The target was a DUF2867 domain-containing protein from Paracoccaceae: MSNSRSAPFPPSYPAPPSYPQTARLLAPAAECSFLHLARTTVPVSLDALGSWNAVMAQPLPLMGLAFRLRDVISARFGVRKIGGFSTAPRHSAQAGEYLDFFLVEEITPTRLLLSERDRHLDVLTCVTATPCPEGTEIAITSSVKPHNTFGRLYMVPVGPAHKLIVRVMLARLRKTLLQSPPAPFTSGPNP

The starting design was a 65-residue minibinder: MHPMFYFFDVYFEFLGLGGTPEEFVELVEELLRENPEYLDGMEVDDEEPMTIDEFLEILREIIIQ

A model of the two together, with the target as the first chain:
Amino acid sequence: MSNSRSAPFPPSYPAPPSYPQTARLLAPAAECSFLHLARTTVPVSLDALGSWNAVMAQPLPLMGLAFRLRDVISARFGVRKIGGFSTAPRHSAQAGEYLDFFLVEEITPTRLLLSERDRHLDVLTCVTATPCPEGTEIAITSSVKPHNTFGRLYMVPVGPAHKLIVRVMLARLRKTLLQSPPAPFTSGPNP
Amino acid sequence: MHPMFYFFDVYFEFLGLGGTPEEFVELVEELLRENPEYLDGMEVDDEEPMTIDEFLEILREIIIQ
């Protein structure tokens, strides 16, 4: 369930020193019940939106299993609708718009802030893209602040799963880009 | 709803229908043993896919603890 509320200005809380300099959090680090960083380097030049699009262009981990479970559970309990969804990648976005059910809080070449807020918890996903000698360092910094007991209980299984899924998606992206890099002439002025 | 976590939204709806975490793991195991390809592309820090037993161990740690 998403909250369509927009903020007057983007979240601007700094991440701990070990995080990318440009990473931002939903709240001060001590107030986030969940805070996680995953990062990788890829051998191509990407901005923050391009990095998010590349991650999300992959098959989402466990999605086929989730659809099958939904169907089996629906049949066993005689219900027709367990919360389904569909997503469509977008190739451009502006602050104040929605991307994949997330509100875009901020978008710059180096940082994309995506939020989802509801009655149980607020989630901020911060995508940073930092140029480096190998290409681009992509980092996903996730912060969560629950509003109630259900939100805290929800995060008990979802927190560890999030860490795993994000690591899997970044590792798979790196593997894919190392195996099939883009044409080299588009990124080098003097190769 | 966060697209990366739809699997756990299905789990929470199963609980709301009166299911238990143990029953959910049993259902997941049954489906994975019948269709192991659902774990294709699941890997952590290397190129080898996660085995069904490894995934089920992680799942039990997450939802039955």
């Amino acid at each position: 369930m998403s909250n369509s509320r927009s903020a007057p200005f983007p979240p601007s809380y700094p991440a701990p020193p070990s995080y990318p300099q440009t990473a931002r959090l939903l709240a001060p680090a001590a107030e986030c019940s969940f805070l996680h960083l995953a990062r990788t380097t890829v051998p191509v030049s990407l901005d923050a939106l391009g990095s998010w699009n590349a991650v999300m262009a992959q098959p989402l981990p466990l999605m086929g299993l989730a659809f099958r479970l939904r169907d089996v559970i629906s049949a066993r309990f005689g219900v027709r609708k367990i919360g389904g969804f569909s997503t469509a990648p977008r190739h451009s976005a502006q602050a104040g718009e929605y991307l994949d059910f997330f509100l875009v809080e901020e978008i710059t070449p180096t940082r994309l802030l995506l939020s989802e807020r509801d009655r149980h918890l607020d989630v901020l996903t911060c995508v940073t893209a930092t140029p480096c000698p190998e290409g681009t360092e992509i980092a996903i910094t996730s912060s969560v602040k629950p509003h109630n007991t259900f939100g805290r209980l929800y995060m008990v299984p979802v927190g560890p799963a999030h860490k795993l899924i994000v690591r899997v998606m970044l590792a798979r992206l790196r593997k894919t880009l190392l195996q099939s890099p883009p044409a080299p002439f588009t990124s080098g002025p003097n190769p | 709803m966060h697209p990366m976590f739809y699997f756990f939204d299905v789990y929470f709806e199963f609980l709301g229908l009166g299911g238990t975490p143990e029953e959910f793991v049993e259902l997941v195991e049954e489906l994975l043993r019948e269709n192991p390809e659902y774990l294709d592309g699941m890997e952590v820090d290397d190129e080898e896919p996660m085995t069904i037993d490894e995934f089920l161990e992680i799942l039990r740690e997450i939802i039955i603890q």

The site was largely helical and hydrophobic. The binder's first helix lay between two target stretches, Leu62 to Phe77 and Tyr154 to Ala161. Its N-terminal loop reached target Phe102 and Glu116, while another loop ran past target Arg167 and Lys175. All structures and binding effects here were computed, not measured.

## Trial 1: positions 5 and 39

Changing phenylalanine 5 to asparagine and leucine 39 to glycine left predicted binding essentially unchanged. In the N-terminal loop, Phe5 had rested against target Val158 and His162. Asn5 still touched the valine and hydrogen-bonded to the histidine, perhaps compensating for the missing ring. Leu39 had only grazed target Leu62. The starting design remained the parent, the design on which substitutions were made.

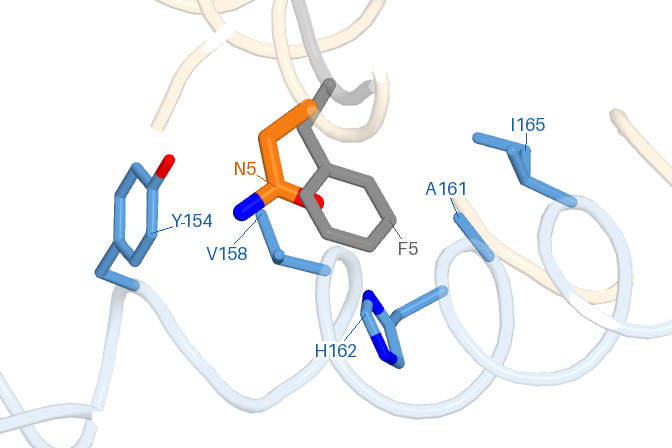
Phenylalanine 5 to asparagine, with the old side chain gray, the new one orange, and target residues including Val158 and His162 blue. Here and below, any dashes link polar atoms that lie close in one sampled model; only those that persist from model to model count as bonds in the text.

## Trial 2: positions 14 and 38

Phenylalanine 14 to leucine with tyrosine 38 to histidine was predicted to be harmless, though no advance. Leu14, in the first helix, preserved the hydrophobic contact with target Ile73 and Phe77, suggesting that a ring was dispensable. His38, in the third helix, kept target Gly64 and Leu65 but lost Arg68. Neither was retained.

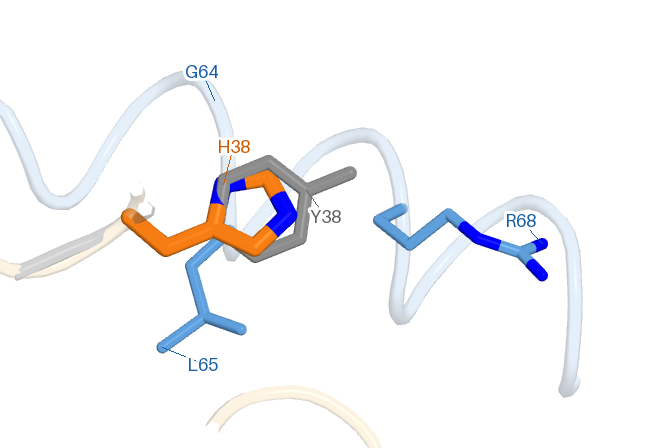
Tyrosine 38 to histidine beside target Gly64, Leu65 and Arg68.

## Trial 3: positions 13 and 62

With glutamate 13 to aspartate and isoleucine 62 to methionine, the design ranked about level with the parent, which stayed. Both acids merely brushed target Ile82. Met62, in the fourth helix, covered target Pro157, Pro160 and Ala161 as isoleucine had, so this nonpolar patch appeared to accept either shape.

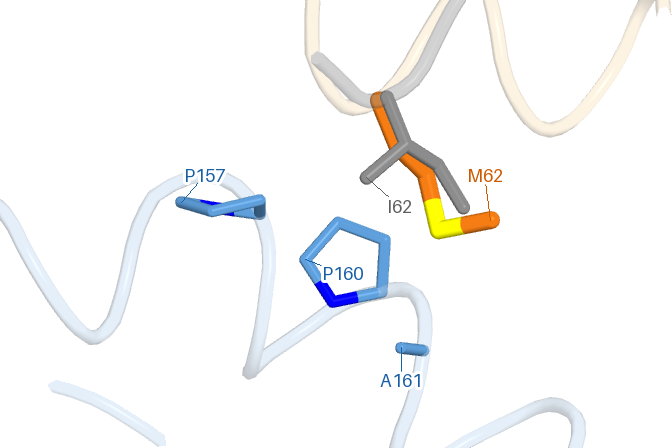
Isoleucine 62 to methionine near target Pro157, Pro160 and Ala161.

## Trial 4: positions 3 and 44

Proline 3 to histidine and valine 44 to proline were together expected to enhance affinity. Pro3 had touched target Met56, Phe85, Phe101 and Phe102. His3 kept Phe85 and Phe101 and hydrogen-bonded to target Glu116 through both backbone and side chain, which proline cannot do because it lacks a donor. Binder Met1 lost its own bond to that glutamate. Pro44 traded valine's contact with target Arg167 for a light touch across Leu164, Arg167, Val168 and Ala171, and may have stiffened its loop. Both entered the parent.

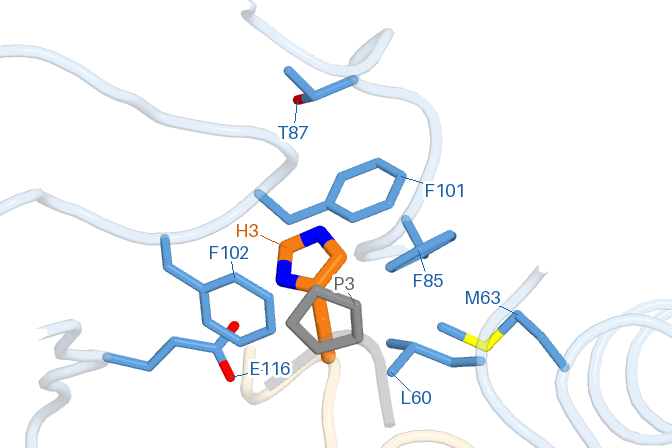
Proline 3 to histidine among target residues including Phe85, Phe101 and Glu116.

## Trial 5: positions 14 and 28

Predicted binding fell sharply with phenylalanine 14 to valine and valine 28 to aspartate, and both were discarded. The complex could not be modelled reliably, so the new contacts were unknown. Valine may have been too short to reach target Ile73 and Phe77, and Asp28 put a charge where the second helix had met hydrophobic target Leu69.

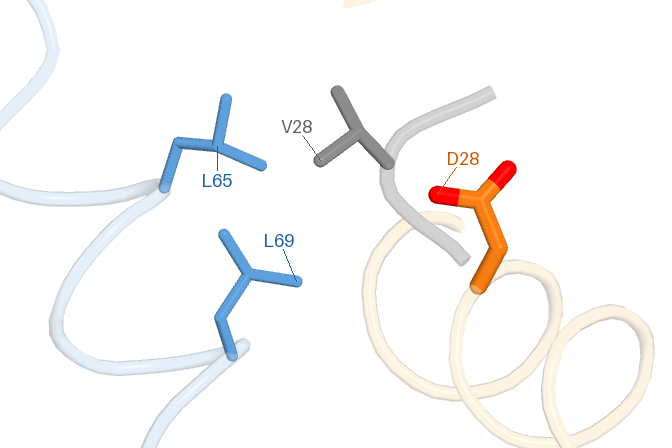
Valine 28 to aspartate near target Leu65 and Leu69, with the variant overlaid on the parent's pose.

## Trial 6: positions 5 and 32

Phenylalanine 5 to leucine plus leucine 32 to alanine ranked lower, leaving the parent in place. In this parent, Phe5 touched target Val123, Tyr154, Val158 and His162, with a backbone hydrogen bond to Tyr154. Leu5 shifted toward Ala161 and Ile165, keeping only His162, and unlike asparagine it offered no polar group in exchange. Ala32 no longer reached target Leu65. Either loss could have mattered.

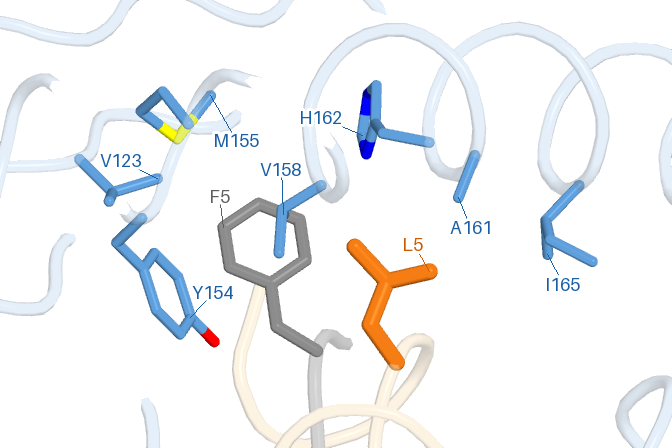
Leucine replacing phenylalanine 5, with target residues including Tyr154, His162 and Ile165.

## Trial 7: positions 14 and 44

The pairing of phenylalanine 14 to histidine and proline 44 to asparagine was predicted to be very harmful and was dropped. His14 held target Ile73 but lost Phe77, whereas leucine had held both, suggesting a preference for a sizeable nonpolar group. Asn44 gave up even proline's light contact with the target helix around Arg167.

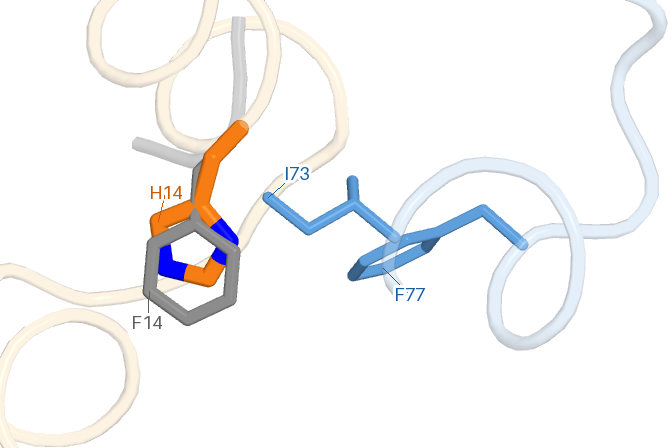
Phenylalanine 14 to histidine facing target Ile73 and Phe77.

## Trial 8: positions 31 and 38

Predicted binding improved with leucine 31 to valine and tyrosine 38 to histidine, and both were carried forward. In the second helix, Val31 kept target Arg68 and Leu69 but released Leu65 and Val72. His38 kept target Leu65 and Arg68 but not Gly64. These losses did not explain the gain, although smaller side chains may have let the first helix settle: binder Phe7 gained target Leu62, and binder Val10 gained Ala66. His38 had appeared in a neutral pair earlier, but on another parent, so credit could not be assigned.

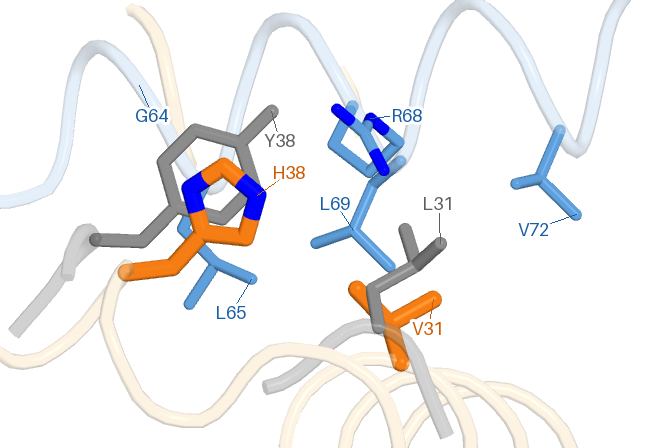
Leucine 31 to valine and tyrosine 38 to histidine along target Gly64, Leu65, Arg68, Leu69 and Val72.

## Trial 9: positions 43 and 50

Glutamate 43 to aspartate and methionine 50 to alanine, both in a loop, were expected to reduce affinity greatly. Glu43 had formed a salt bridge with target Lys175, which the shorter aspartate hardly reached. Ala50 lost methionine's contact with target Leu164, and distant binder His3 lost its hydrogen bonds to target Glu116. Reach probably mattered at one or both positions. The parent was kept.

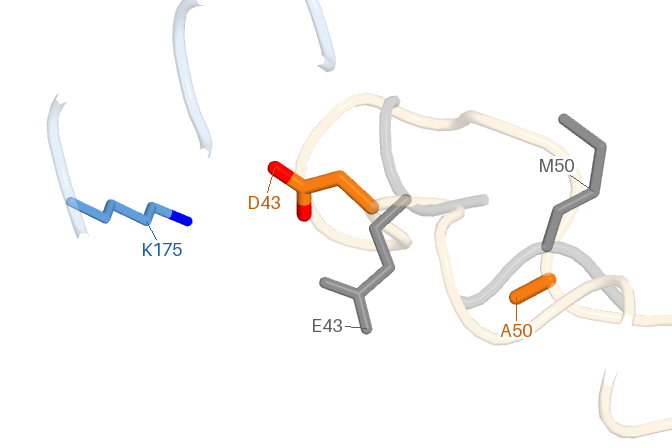
Glutamate 43 to aspartate and methionine 50 to alanine with target Lys175, the old binder overlaid on the new pose.

## Trial 10: positions 4 and 5

Substituting methionine 4 to glutamate and phenylalanine 5 to glutamate made the design rank far lower, and neither was kept. Glu4 hydrogen-bonded to target His162 and touched Ile165, but lost methionine's contacts with Phe102 and Met169. Glu5 retained only target Val158. Neutral asparagine had been tolerated at position 5, so the likely cost was placing charges against a mostly nonpolar surface.

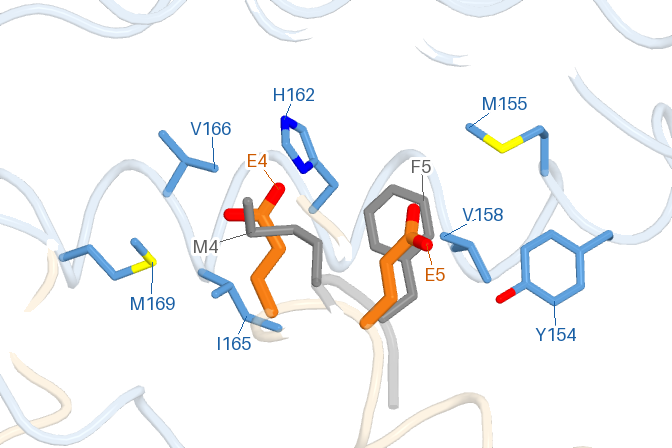
Methionine 4 and phenylalanine 5, each changed to glutamate, near target Val158, His162, Ile165 and Met169.

## Trial 11: positions 8 and 55

Phenylalanine 8 to leucine with phenylalanine 55 to leucine strongly reduced predicted binding and was rejected. Leu8, in the first helix, kept target Val158 and Ala161 but lost Pro157. Leu55, in the fourth, kept target Leu62 but lost Leu65. Both remained hydrophobic, so the loss of broad, flat rings was a plausible cause.

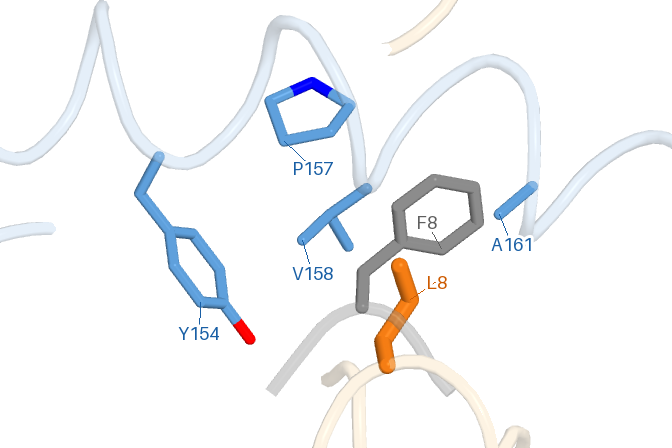
Phenylalanine 8 to leucine against target Tyr154, Pro157, Val158 and Ala161.

## Trial 12: positions 6 and 58

A large loss of affinity was predicted for tyrosine 6 to tryptophan with isoleucine 58 to histidine, so the parent stood. Trp6, in the first helix, still met target Met63, Phe67 and Phe85, but lost Ala66 and tyrosine's hydrogen bond to Arg70. The more polar His58 lost isoleucine's contact with target Leu164. Poor fit of the larger ring, lost hydrophobic cover, or both may have been responsible.

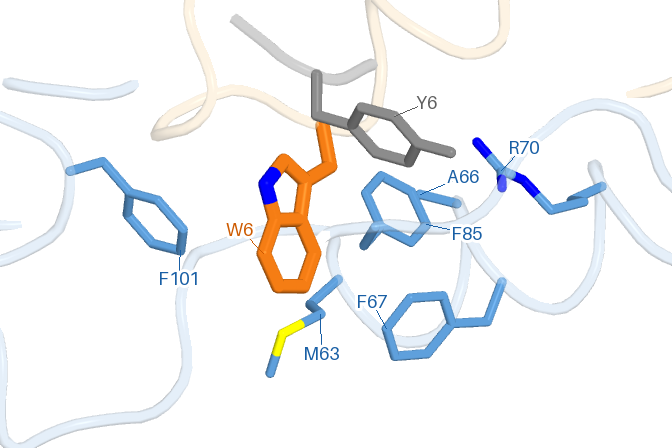
Tyrosine 6 to tryptophan amid target residues including Met63, Phe67, Arg70 and Phe85.

## Trial 13: positions 17 and 44

Leucine 17 to isoleucine and proline 44 to alanine ranked far below the parent and were set aside. Leu17 had touched target Phe77 and Val79, while isoleucine, which branches nearer the backbone, touched only Val79. Pro44 now lay against target Leu164, Arg167 and Val168, and alanine lost them all. As with asparagine, removing proline may also have loosened the loop.

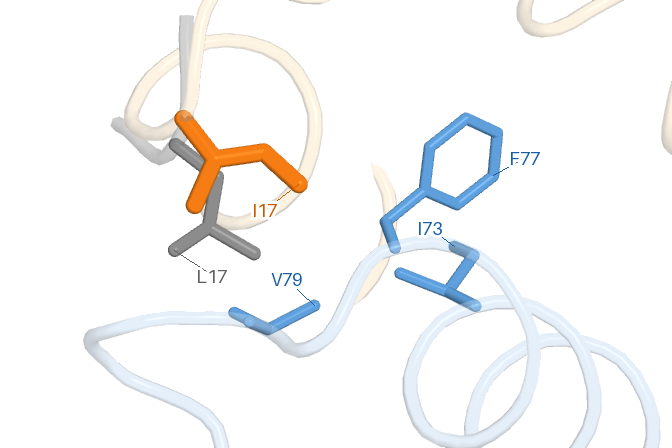
Leucine 17 to isoleucine near target Ile73, Phe77 and Val79.

## Trial 14: positions 24 and 55

Combining phenylalanine 24 to valine with phenylalanine 55 to isoleucine was predicted to be severely harmful, and neither was adopted. No dependable binding arrangement emerged. Phe24 had contacted target Leu69, and Phe55 target Leu62 and Leu65. Smaller, beta-branched residues might have weakened these contacts or the binder's own helices.

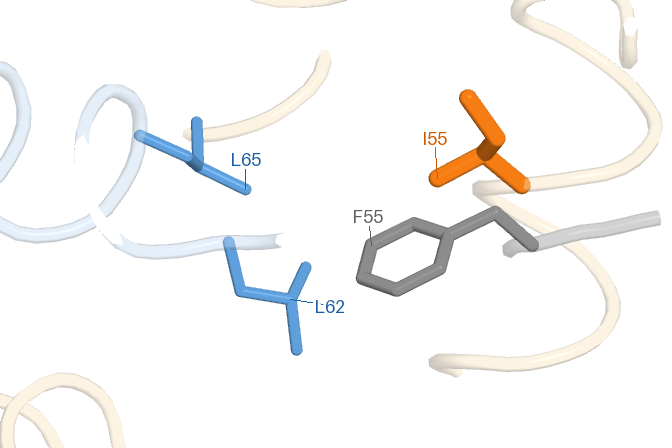
Phenylalanine 55 to isoleucine with target Leu62 and Leu65.

## Trial 15: positions 8 and 27

Predicted binding was much reduced by phenylalanine 8 to tryptophan and leucine 27 to alanine, which were discarded. Trp8 touched the same target residues as before, Pro157, Val158 and Ala161, so its bulk brought no new partner. Ala27, in the second helix, lost target Ile73 and scarcely reached Leu69. That gap was a plausible cause, though binder His3 also lost its hydrogen bonds to target Glu116.

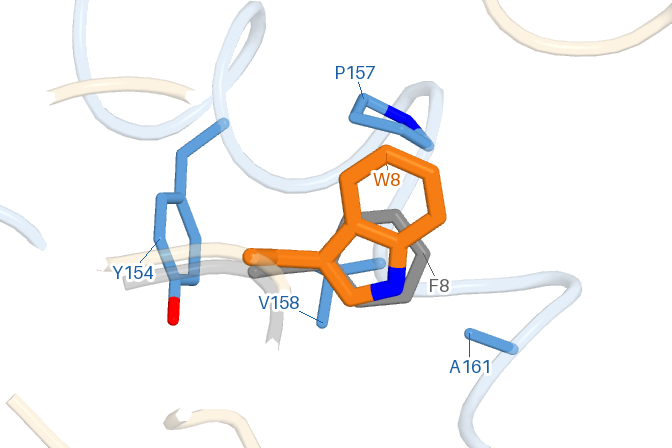
Tryptophan replacing phenylalanine 8 beside target Tyr154, Pro157, Val158 and Ala161.

## Trial 16: positions 5 and 43

Phenylalanine 5 to tyrosine together with glutamate 43 to tyrosine was predicted to be helpful, and the variant became the parent. Tyr5 preserved the ring's contacts with target Val123, Tyr154, Val158 and His162 and added a hydrogen bond to His162. Tyr43 exchanged the salt bridge for a hydrogen bond to target Gln58 and contact with Ala171, Arg172 and Lys175. Tyrosine seemed to suit both places because its ring can cover nonpolar atoms, including the stems of arginine and lysine, while its hydroxyl finds a polar partner. Their separate contributions were unknown.

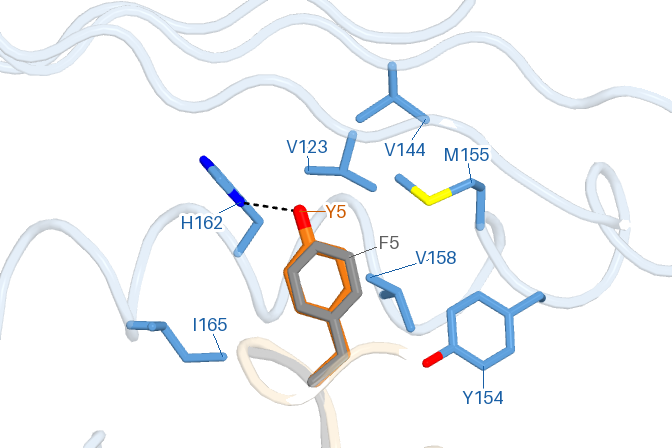
Phenylalanine 5 to tyrosine among target residues including Val123, Tyr154, Val158 and His162.

## Trial 17: positions 30 and 32

Glutamate 30 to valine and leucine 32 to tyrosine, both in the second helix, were expected to reduce affinity substantially. Val30 could not form glutamate's salt bridge with target Arg76. Tyr32 lost target Leu65, as alanine had, suggesting that fit mattered more than bulk there. Neither was carried forward.

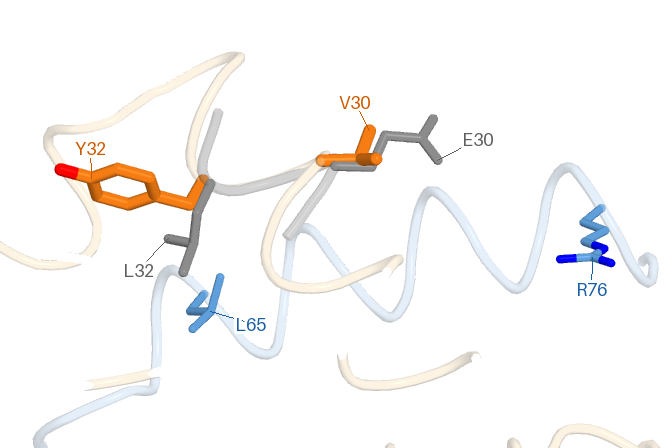
Leucine 32 to tyrosine and glutamate 30 to valine, with target Leu65 and Arg76.

## Trial 18: positions 3 and 17

With histidine 3 to proline and leucine 17 to lysine, the design ranked much lower, and the parent was retained. Pro3 still touched target Phe101 and Glu116 but lost Phe85 and the hydrogen bonds to Glu116. Lys17 stayed against target Phe77 but brought a charge to a hydrophobic patch. The result fitted a role for His3 without isolating it.

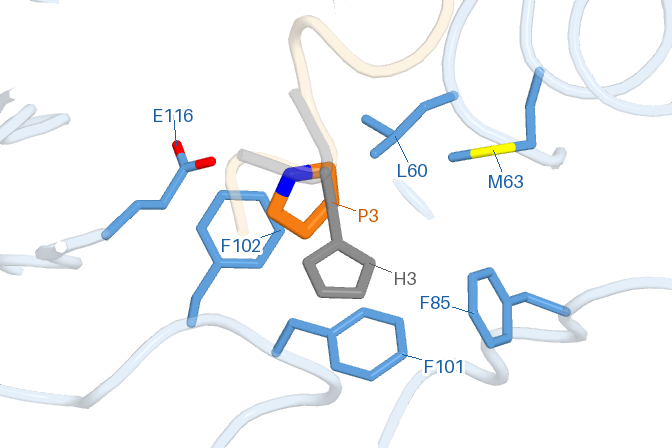
Histidine 3 to proline near target residues including Phe85, Phe101 and Glu116.

## What the predictions favored

The best design came from trial 16 and carried His3, Tyr5, Val31, His38, Tyr43 and Pro44. It ranked far above the start, and its interface was modelled with confidence.

Its sequence was: MHHMYYFFDVYFEFLGLGGTPEEFVELVEEVLRENPEHLDGMYPDDEEPMTIDEFLEILREIIIQ

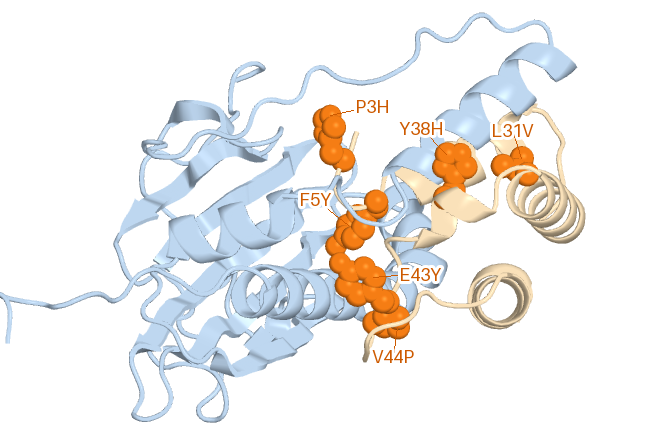
The final complex, with the target pale blue, the binder pale orange, and side chains that differ from the start as orange spheres.

Because substitutions came in pairs, preferences at single positions remained inferences. The predictions favored a hydrophobic center, with binder Tyr6 against target Met63, Phe67 and Phe85, and binder Phe8 against target Pro157, Val158 and Ala161. Binder Phe7, Leu27, Val28, Leu32 and Phe55 covered the target's Leu62, Leu65 and Leu69. Target Phe77 appeared to want phenylalanine or leucine at binder position 14 and leucine at 17, while binder position 62 accepted isoleucine or methionine.

Around that center, the predictions favored rings that could also hydrogen-bond: binder His3 to target Glu116, Tyr5 to target His162, and Tyr43 to target Gln58. They also favored proline at binder position 44, the smaller Val31 and His38 as a pair, and an acid at 30 facing target Arg76. They disfavored charges on nonpolar patches, large hydrophobic residues cut down to alanine, valine at 14 or 24, and larger rings that reached no new partner.